Interviewer: The target is a thioredoxin family protein from Bacteroidales, or possibly one domain of it: MTDRMEQSEKNVVEDSLSELYDYNTNKKSYEYTFLEFGSVGCHSCRQMEDVMETIKQEYGSRVNVVFINISLKKNRDFVDYFGIATIPTQVLLDKNGKEFFRHSGFLSAEDLSKHFVER

The starting binder is a nanobody, numbered sequentially along its chain: QVQLVESGGSLVQPGGSLRLSCAASGRTFDVYSMGWFRQAPGKEREFVAAIRWSRGRTNYADSAKGRFTLSRDNTKNTVYLQMNSLKPDDTAVYYCAADFEYILSTDPSDIDYWGQGTQVTVSS

Backbone model:
């Protein structure tokens, strides 16, 4: 039987997500959030560091790049909310803080960039 | 310290089904995630499916989604991979994996424990 997060726990996480990543309401200028779930010791997660840096350089004012270390207790509710079962995992959020894409494993900057609308 | 024993690999026709199992023994209290990888001839070992022990959350490679289901039996320290709608491209040695980390890495080089593998062959 699959463990599920209680609705009250979900509500707390959703409030945090809105505060952090709903850019329509928090007045930050980003258009997207790139969440990278991983750990410091994970080989593919280290490879994703270069990808994250590339995205920061190319989209810095448009994409909020955030590393979520799954080993930190403070991040456990986010790990649970997004249902993360493997690392690395990329989760992309839109301007309202809502997920529209995810991928597990290594993802190149080129492939990841396909999800950001050009201006 | 942890031994993984796979079973259930067989020859099946396309469209068929198989159920693989992997039993963990030894110091199993150190294991917080388990999963399956596979290796076809001439290819690198690749991620198939993982289960997080504490929450029962699962994830699947794109090639497995909708066809494979990973489940567990906590009382026996065992995971099962139910494989349906098998295709010739699924032909591989399937390896059970286990890790101290509660979320499994998709990279084979990060895996703490491997089984010896069980052969799955999908051919008419």
């Amino acid at each position: 039987m699959t463990d599920r997060m209680e609705q009250s726990e979900k509500n707390v996480v959703e409030d945090s997500l809105s505060e952090l990543y709903d850019y329509n309401t928090n007045k930050k200028s980003y258009e997207y959030t790139f969440l990278e779930f991983g750990s410091v010791g994970c080989h593919s997660c280290r490879q994703m560091e270069d990808v994250m840096e590339t995205i920061k350089q190319e989209y810095g004012s448009r994409v909020n790049v955030v590393f979520i270390n799954i080993s930190l207790k403070k991040n456990r509710d986010f790990v649970d909310y997004f249902g993360i079962a493997t690392i690395p995992t990329q989760v992309l959020l839109d301007k309202n803080g809502k997920e529209f894409f995810r991928h597990s494993g290594f993802l190149s900057a080129e492939d990841l960039s396909k999800h950001f609308v050009e201006r | 310290q942890v031994q993984l024993v796979e079973s259930g690999g067989s020859l099946v026709q396309p469209g068929g089904s198989l159920r693989l199992s992997c039993a963990a023994s030894g110091r199993t209290f150190d294991v917080y995630s388990m999963g399956w990888f596979r290796q076809a001839p001439g290819k690198e070992r690749e991620f198939v499916a993982a289960i997080r022990w504490s929450r029962g959350r699962t994830n699947y490679a794109d090639s497995a989604k909708g066809r494979f289901t990973l489940s567990r039996d906590n009382t026996k320290n065992t995971v099962y991979l139910q494989m349906n709608s098998l295709k010739p491209d699924d032909t591989a040695v399937y390896y059970c994996a286990a890790d101290f980390e509660y979320i499994l890495s998709t990279d084979p080089s990060d895996i703490d424990y491997w089984g010896q593998g069980t052969q799955v062959t999908v051919s008419s």

How does it sit?

Designer: Its CDR3 follows a target loop, with Ile103 packed against target Ile70 and Ile84 through Ile87, while Leu104 and Thr106 make backbone hydrogen bonds with target Ile87. In CDR2, Arg52 and Arg55 form salt bridges with target Asp80. All structures and outcomes here are computed predictions, untested by experiment. Each candidate builds on the best design so far and is judged against it.

Interviewer: Do tyrosine in place of Ser105 and valine in place of Thr106, both in CDR3, make it stickier?

Designer: No, it is predicted to be less sticky. Tyrosine rests against target Cys42 and Ile87, which serine only grazes, and valine keeps threonine's backbone bond. The added packing doesn't explain the decline.

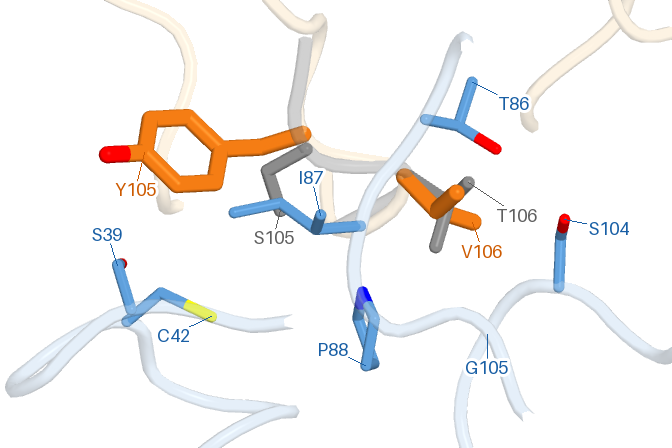
Tyr105 and Val106 near target Cys42, Thr86 and Ile87, with old side chains gray, new ones orange and target residues blue. Only one of the repeated predictions is pictured each time, with dashes for its possible hydrogen bonds; a bond that most other predictions lack is treated as absent in the text.

Interviewer: Are glutamine in place of Gly56, in CDR2, and glycine in place of Ser105 likely to be harmful?

Designer: Yes, likely very harmful. Their faint contacts with target Thr2 and Cys42 disappear, and binder Asp107 loses its hydrogen bond to target Ser44. Moving glycines around may alter the loops' shapes.

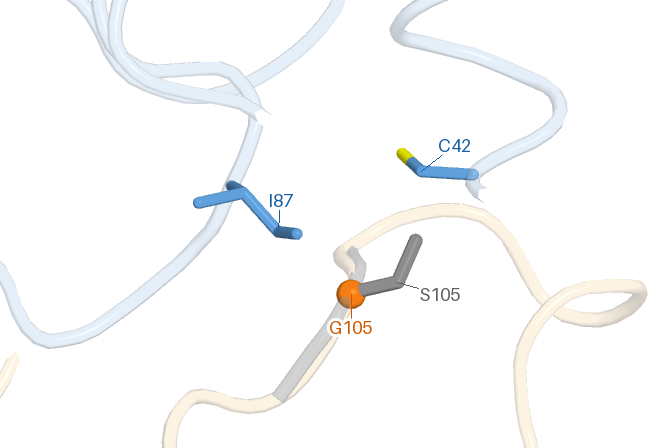
Glycine in place of Ser105, beside target Cys42 and Ile87.

Interviewer: Do phenylalanine in place of Ile103 and threonine in place of Asp107, in CDR3, bring a gain in affinity?

Designer: No, predicted affinity falls sharply, and no reliable pose emerges. Ile103 fills a largely hydrophobic patch and Asp107 bonds to target Ser44, so both ends of that stretch are disturbed at once.

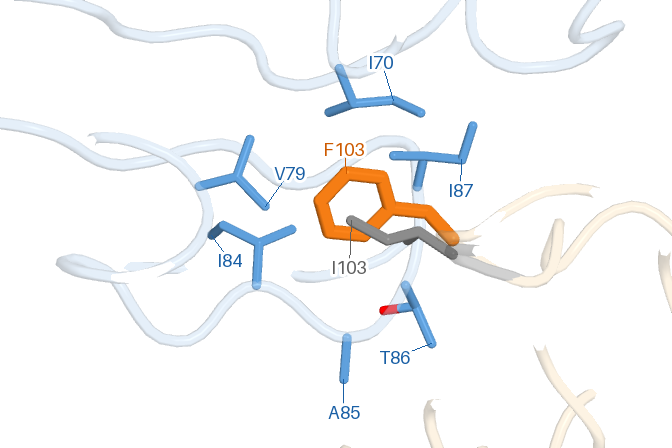
Phenylalanine in place of Ile103, overlaid on the earlier pose near target Ile70, Ile84 and Ile87.

Interviewer: Do threonine in place of Ser33, in CDR1, and serine in place of Arg57, in CDR2, improve binding?

Designer: Yes, in the prediction, so both are kept. Threonine newly brushes target Ala85. Arginine only skims the target, whereas serine settles against its Gly83, and binder Asn59 gains hydrogen bonds to the backbone of target Gly83 and Ala85, though some bonds elsewhere lapse. A shorter side chain may let CDR2 sit closer, but the credit can't be divided.

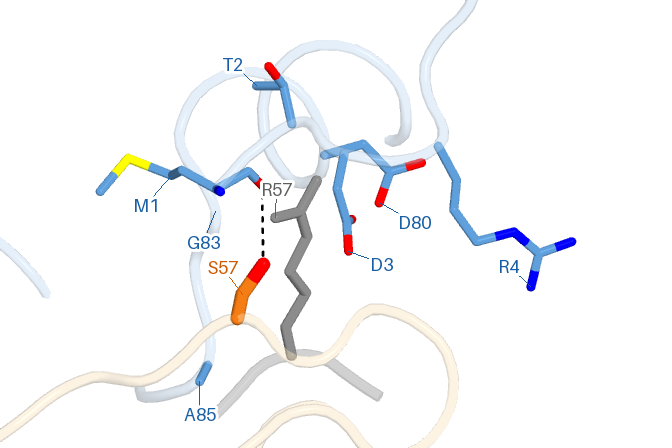
Serine in place of Arg57, near target Asp3, Gly83 and Ala85.

Interviewer: Does tyrosine in place of Glu101, in CDR3, reduce binding?

Designer: No, it increases predicted binding and is carried forward. Glutamate has no lasting contact, while tyrosine lies against target Ile70 and hydrogen-bonds to target Ser71. Binder Tyr102 also regains its bond to the backbone of target Ile70. The ring probably suits that hydrophobic surface better than a charge does.

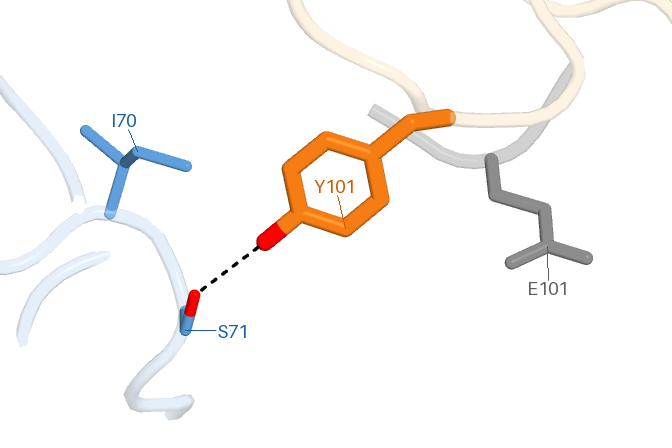
Tyrosine in place of Glu101, beside target Ile70 and Ser71.

Interviewer: Any binding penalty from valine in place of Leu104 and glutamate in place of Ser105?

Designer: Yes, a large predicted penalty. Valine keeps the backbone bonds to target Ala85 and Ile87, but glutamate presses against that isoleucine, perhaps a poor setting for a charge. Binder Arg52 and Asp107 also lose hydrogen bonds.

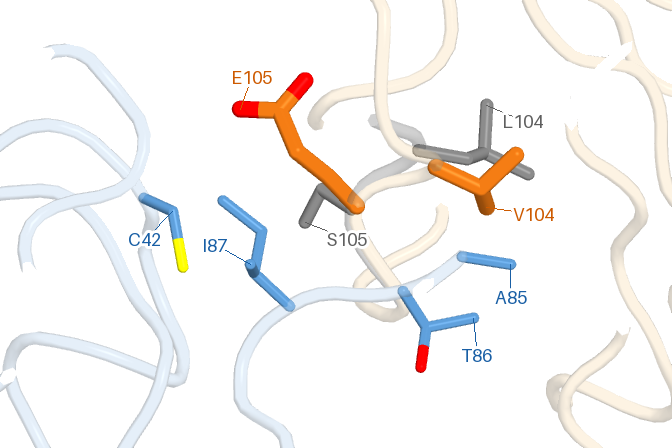
Val104 and Glu105 near target Ala85, Thr86 and Ile87.

Interviewer: Does phenylalanine in place of both Arg55 and Ser105 make it stickier?

Designer: No, it is predicted to be far less sticky, with no dependable pose. Arg55 lies against target Asp3 and Asp80, unpromising neighbours for a nonpolar ring, though the bulk at binder position 105 could equally be responsible.

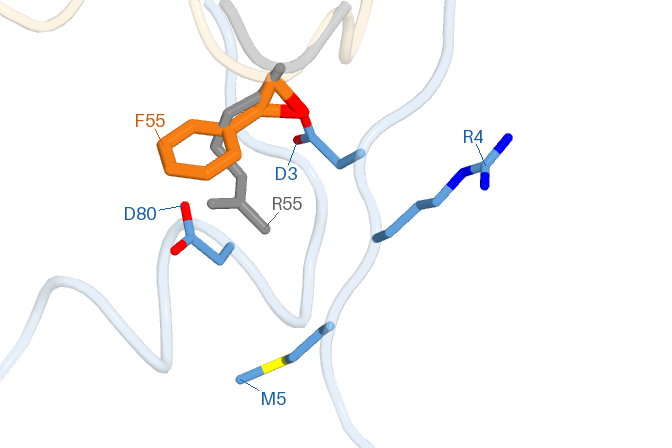
Phenylalanine in place of Arg55, near target Asp3 and Asp80.

Interviewer: Are phenylalanine in place of Leu104 and alanine in place of Asp107 likely to hurt?

Designer: Yes, likely a great deal. Phenylalanine retains the backbone bonds and adds contact with target Thr86. Alanine, however, gives up aspartate's packing on target His43 and its hydrogen bond to target Ser44, a plausible source of the loss.

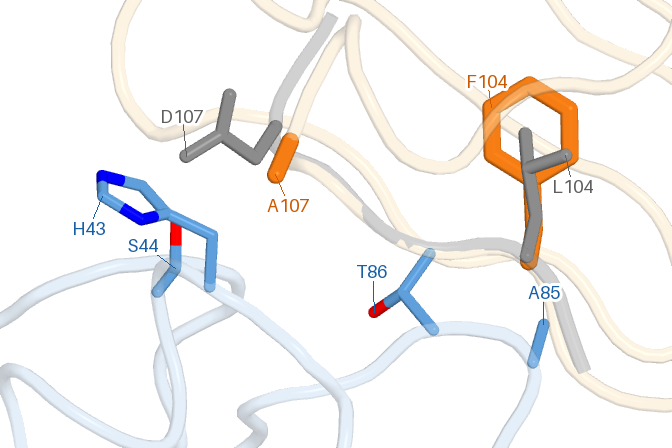
Phe104 and Ala107 with target His43, Ser44 and Thr86.

Interviewer: Is valine in place of Ala50, in CDR2, an affinity gain?

Designer: No, it greatly reduces predicted affinity. Valine presses on target Ala85 and Thr86, which alanine hardly reaches, while binder Asp62 and Tyr101 lose hydrogen bonds to target His103 and Ser71. I infer that the extra bulk nudges the partners out of alignment.

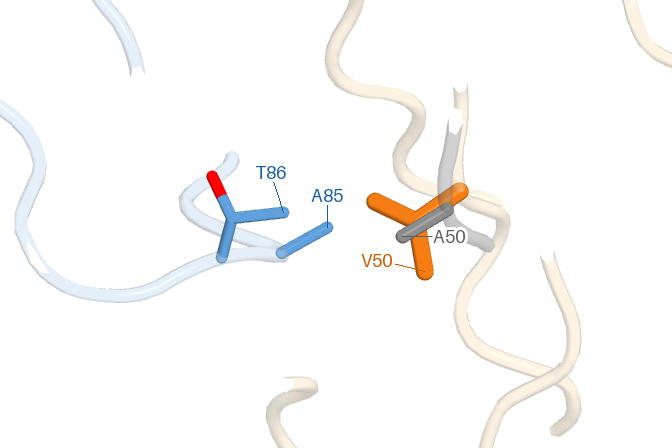
Valine in place of Ala50, beside target Ala85 and Thr86.

Interviewer: Do proline in place of Tyr101 and threonine in place of Asp110, in CDR3, improve binding?

Designer: No, modelled binding is much worse. Tyrosine's contacts with target Ile70 and Ser71 vanish, as does aspartate's bond to the backbone of target His43. Binder Tyr102 stops packing on target Ile70 too, perhaps because proline reshapes the loop.

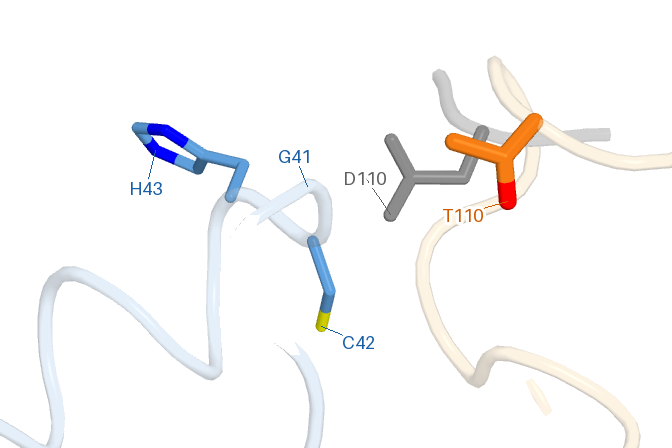
Threonine in place of Asp110, near target Cys42 and His43.

Interviewer: Do glycine in place of Ser57 and asparagine in place of Ser105 reduce binding?

Designer: No, predicted binding holds about level, so the best design so far stays. Glycine loosens the contact with target Gly83, while asparagine packs against target Ile87 and binder Arg55 gains a salt bridge to target Glu9. Gains and losses may cancel.

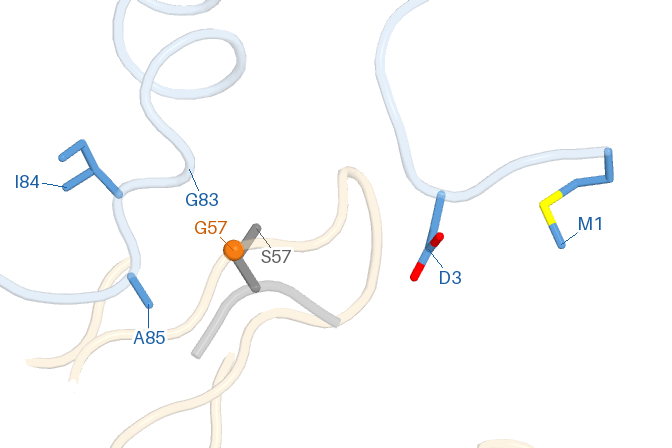
Glycine in place of Ser57, near target Gly83 and Ala85.

Interviewer: Any penalty from tyrosine in place of Ala50 and asparagine in place of Ser57?

Designer: Yes, a heavy predicted one, and the pose becomes uncertain. Both replace small residues facing the target's Gly83 to Thr86 stretch. Since valine alone fares badly at binder position 50, crowding by tyrosine is a reasonable suspicion.

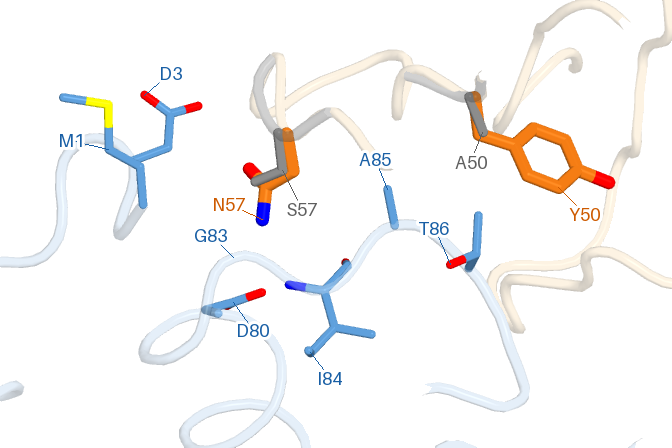
Tyr50 and Asn57 overlaid on the earlier pose, near target Gly83, Ala85 and Thr86.

Interviewer: Do lysine in place of Tyr32, in CDR1, and asparagine in place of Arg55 make it stickier?

Designer: Yes, it is predicted to be stickier, and both changes carry forward. Neither tyrosine nor lysine makes steady contact. Asparagine still lies against target Asp3 but gives up the salt bridge to target Asp80. The contacts don't explain the gain, though that bridge appears dispensable here.

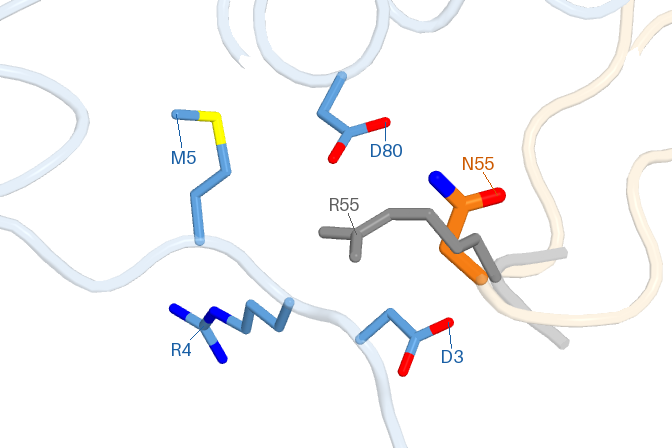
Asparagine in place of Arg55, near target Asp3 and Asp80.

Interviewer: Are asparagine in place of Arg52 and lysine in place of Tyr101 likely to be harmful?

Designer: Yes, likely harmful. Asparagine avoids arginine's like-charge encounter with target Arg76 but loses the salt bridge to target Asp80, and lysine abandons target Ile70. A new hydrogen bond from binder Asn55 to target Asp80 apparently doesn't compensate.

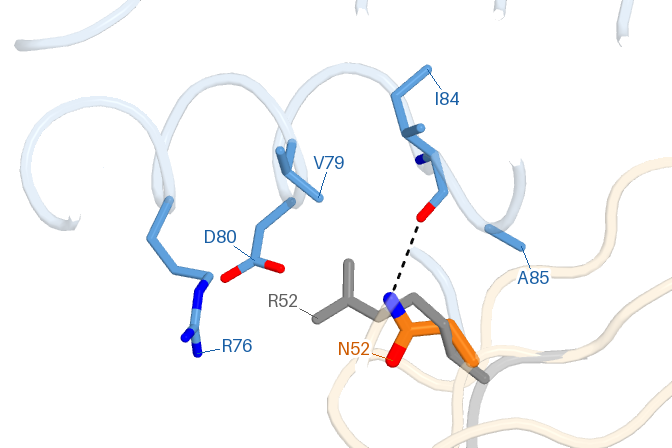
Asparagine in place of Arg52, near target Arg76, Asp80 and Ile84.

Interviewer: Do leucine in place of Tyr102 and phenylalanine in place of Ile103 raise affinity?

Designer: No, they lower predicted affinity. Leucine loses tyrosine's packing and hydrogen bond at target Ile70 and only grazes target Arg76. Phenylalanine reaches target Val79 but leaves target Thr86, and binder Thr106 loses a bond to target Ile87. Hydrophobicity alone doesn't seem enough here.

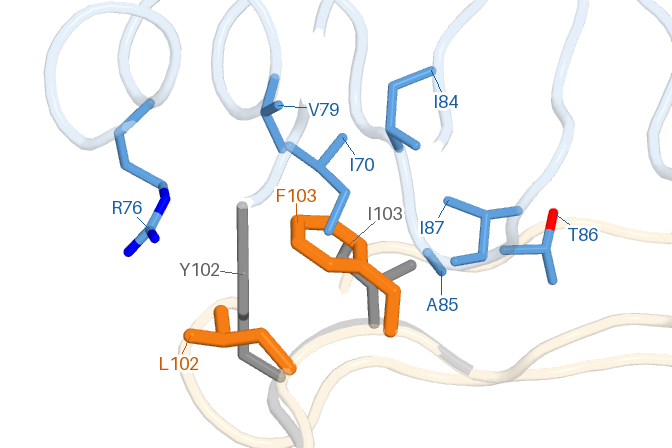
Leu102 and Phe103 with target Ile70, Arg76, Val79 and Ile87.

Interviewer: Do threonine in place of Tyr102 and glutamine in place of Leu104 improve binding?

Designer: No, predicted binding is far worse. Glutamine preserves the backbone bonds, but threonine, probably too short, lets go of target Ile70 and Arg76. Binder Tyr101 slips off target Ile70 as well.

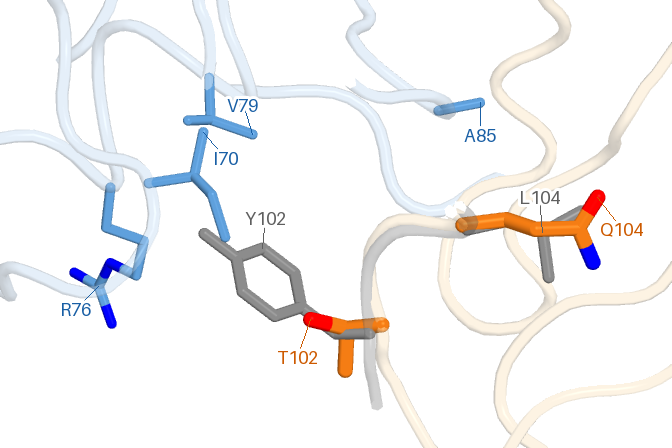
Thr102 and Gln104 near target Ile70, Arg76 and Ala85.

Interviewer: Does arginine in place of both Ser57 and Leu104 reduce binding?

Designer: Yes, it sharply reduces predicted binding and leaves no trustworthy pose. Long, charged side chains may disrupt serine's close fit at target Gly83, the backbone pairing at target Ala85 and Ile87, or both.

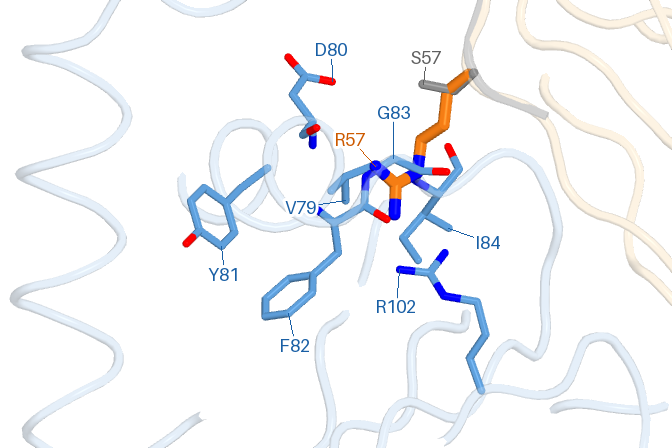
Arginine in place of Ser57, overlaid on the earlier pose near target Asp80 and Gly83.

Interviewer: Which design is best overall?

Designer: The one carrying Lys32, Thr33, Asn55, Ser57 and Tyr101. It is predicted to bind far better than the start, with a confidently modelled interface: QVQLVESGGSLVQPGGSLRLSCAASGRTFDVKTMGWFRQAPGKEREFVAAIRWSNGSTNYADSAKGRFTLSRDNTKNTVYLQMNSLKPDDTAVYYCAADFYYILSTDPSDIDYWGQGTQVTVSS

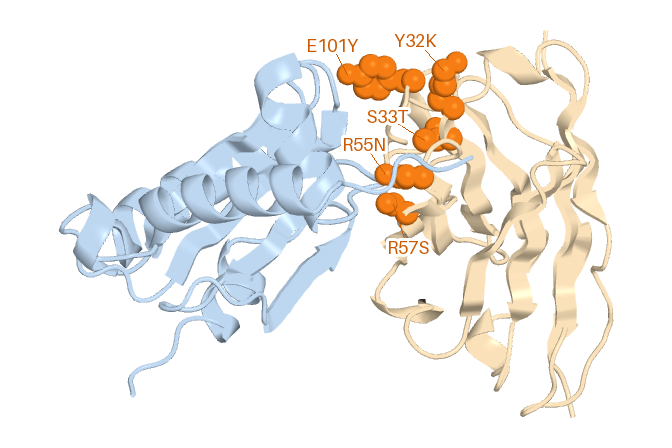
The final complex, with the target pale blue, the binder pale orange and changed side chains as orange spheres.

Interviewer: What does this target want from a binder?

Designer: The predictions favor a close fit along the target's Gly83 to Ile87 loop. Binder Ile103 supplies hydrophobic packing, Leu104 and Thr106 pair with the backbone, and Asn59 adds hydrogen bonds. They also favor tyrosines at binder positions 101 and 102 against target Ile70, Arg52 facing target Asp80, and aspartates at 107 and 110 beside target His43 and Ser44. Small side chains suit binder positions 50 and 57, and polar asparagine serves at 55.

They disfavor bulk at binder position 50, and every candidate replacing Leu104 or putting a ring, glycine or glutamate at 105 does worse. Most of this evidence comes from paired changes; only the benefit of Tyr101 and the cost of Val50 are isolated. Above all, avoid extra packing that comes at the expense of the surrounding hydrogen bonds.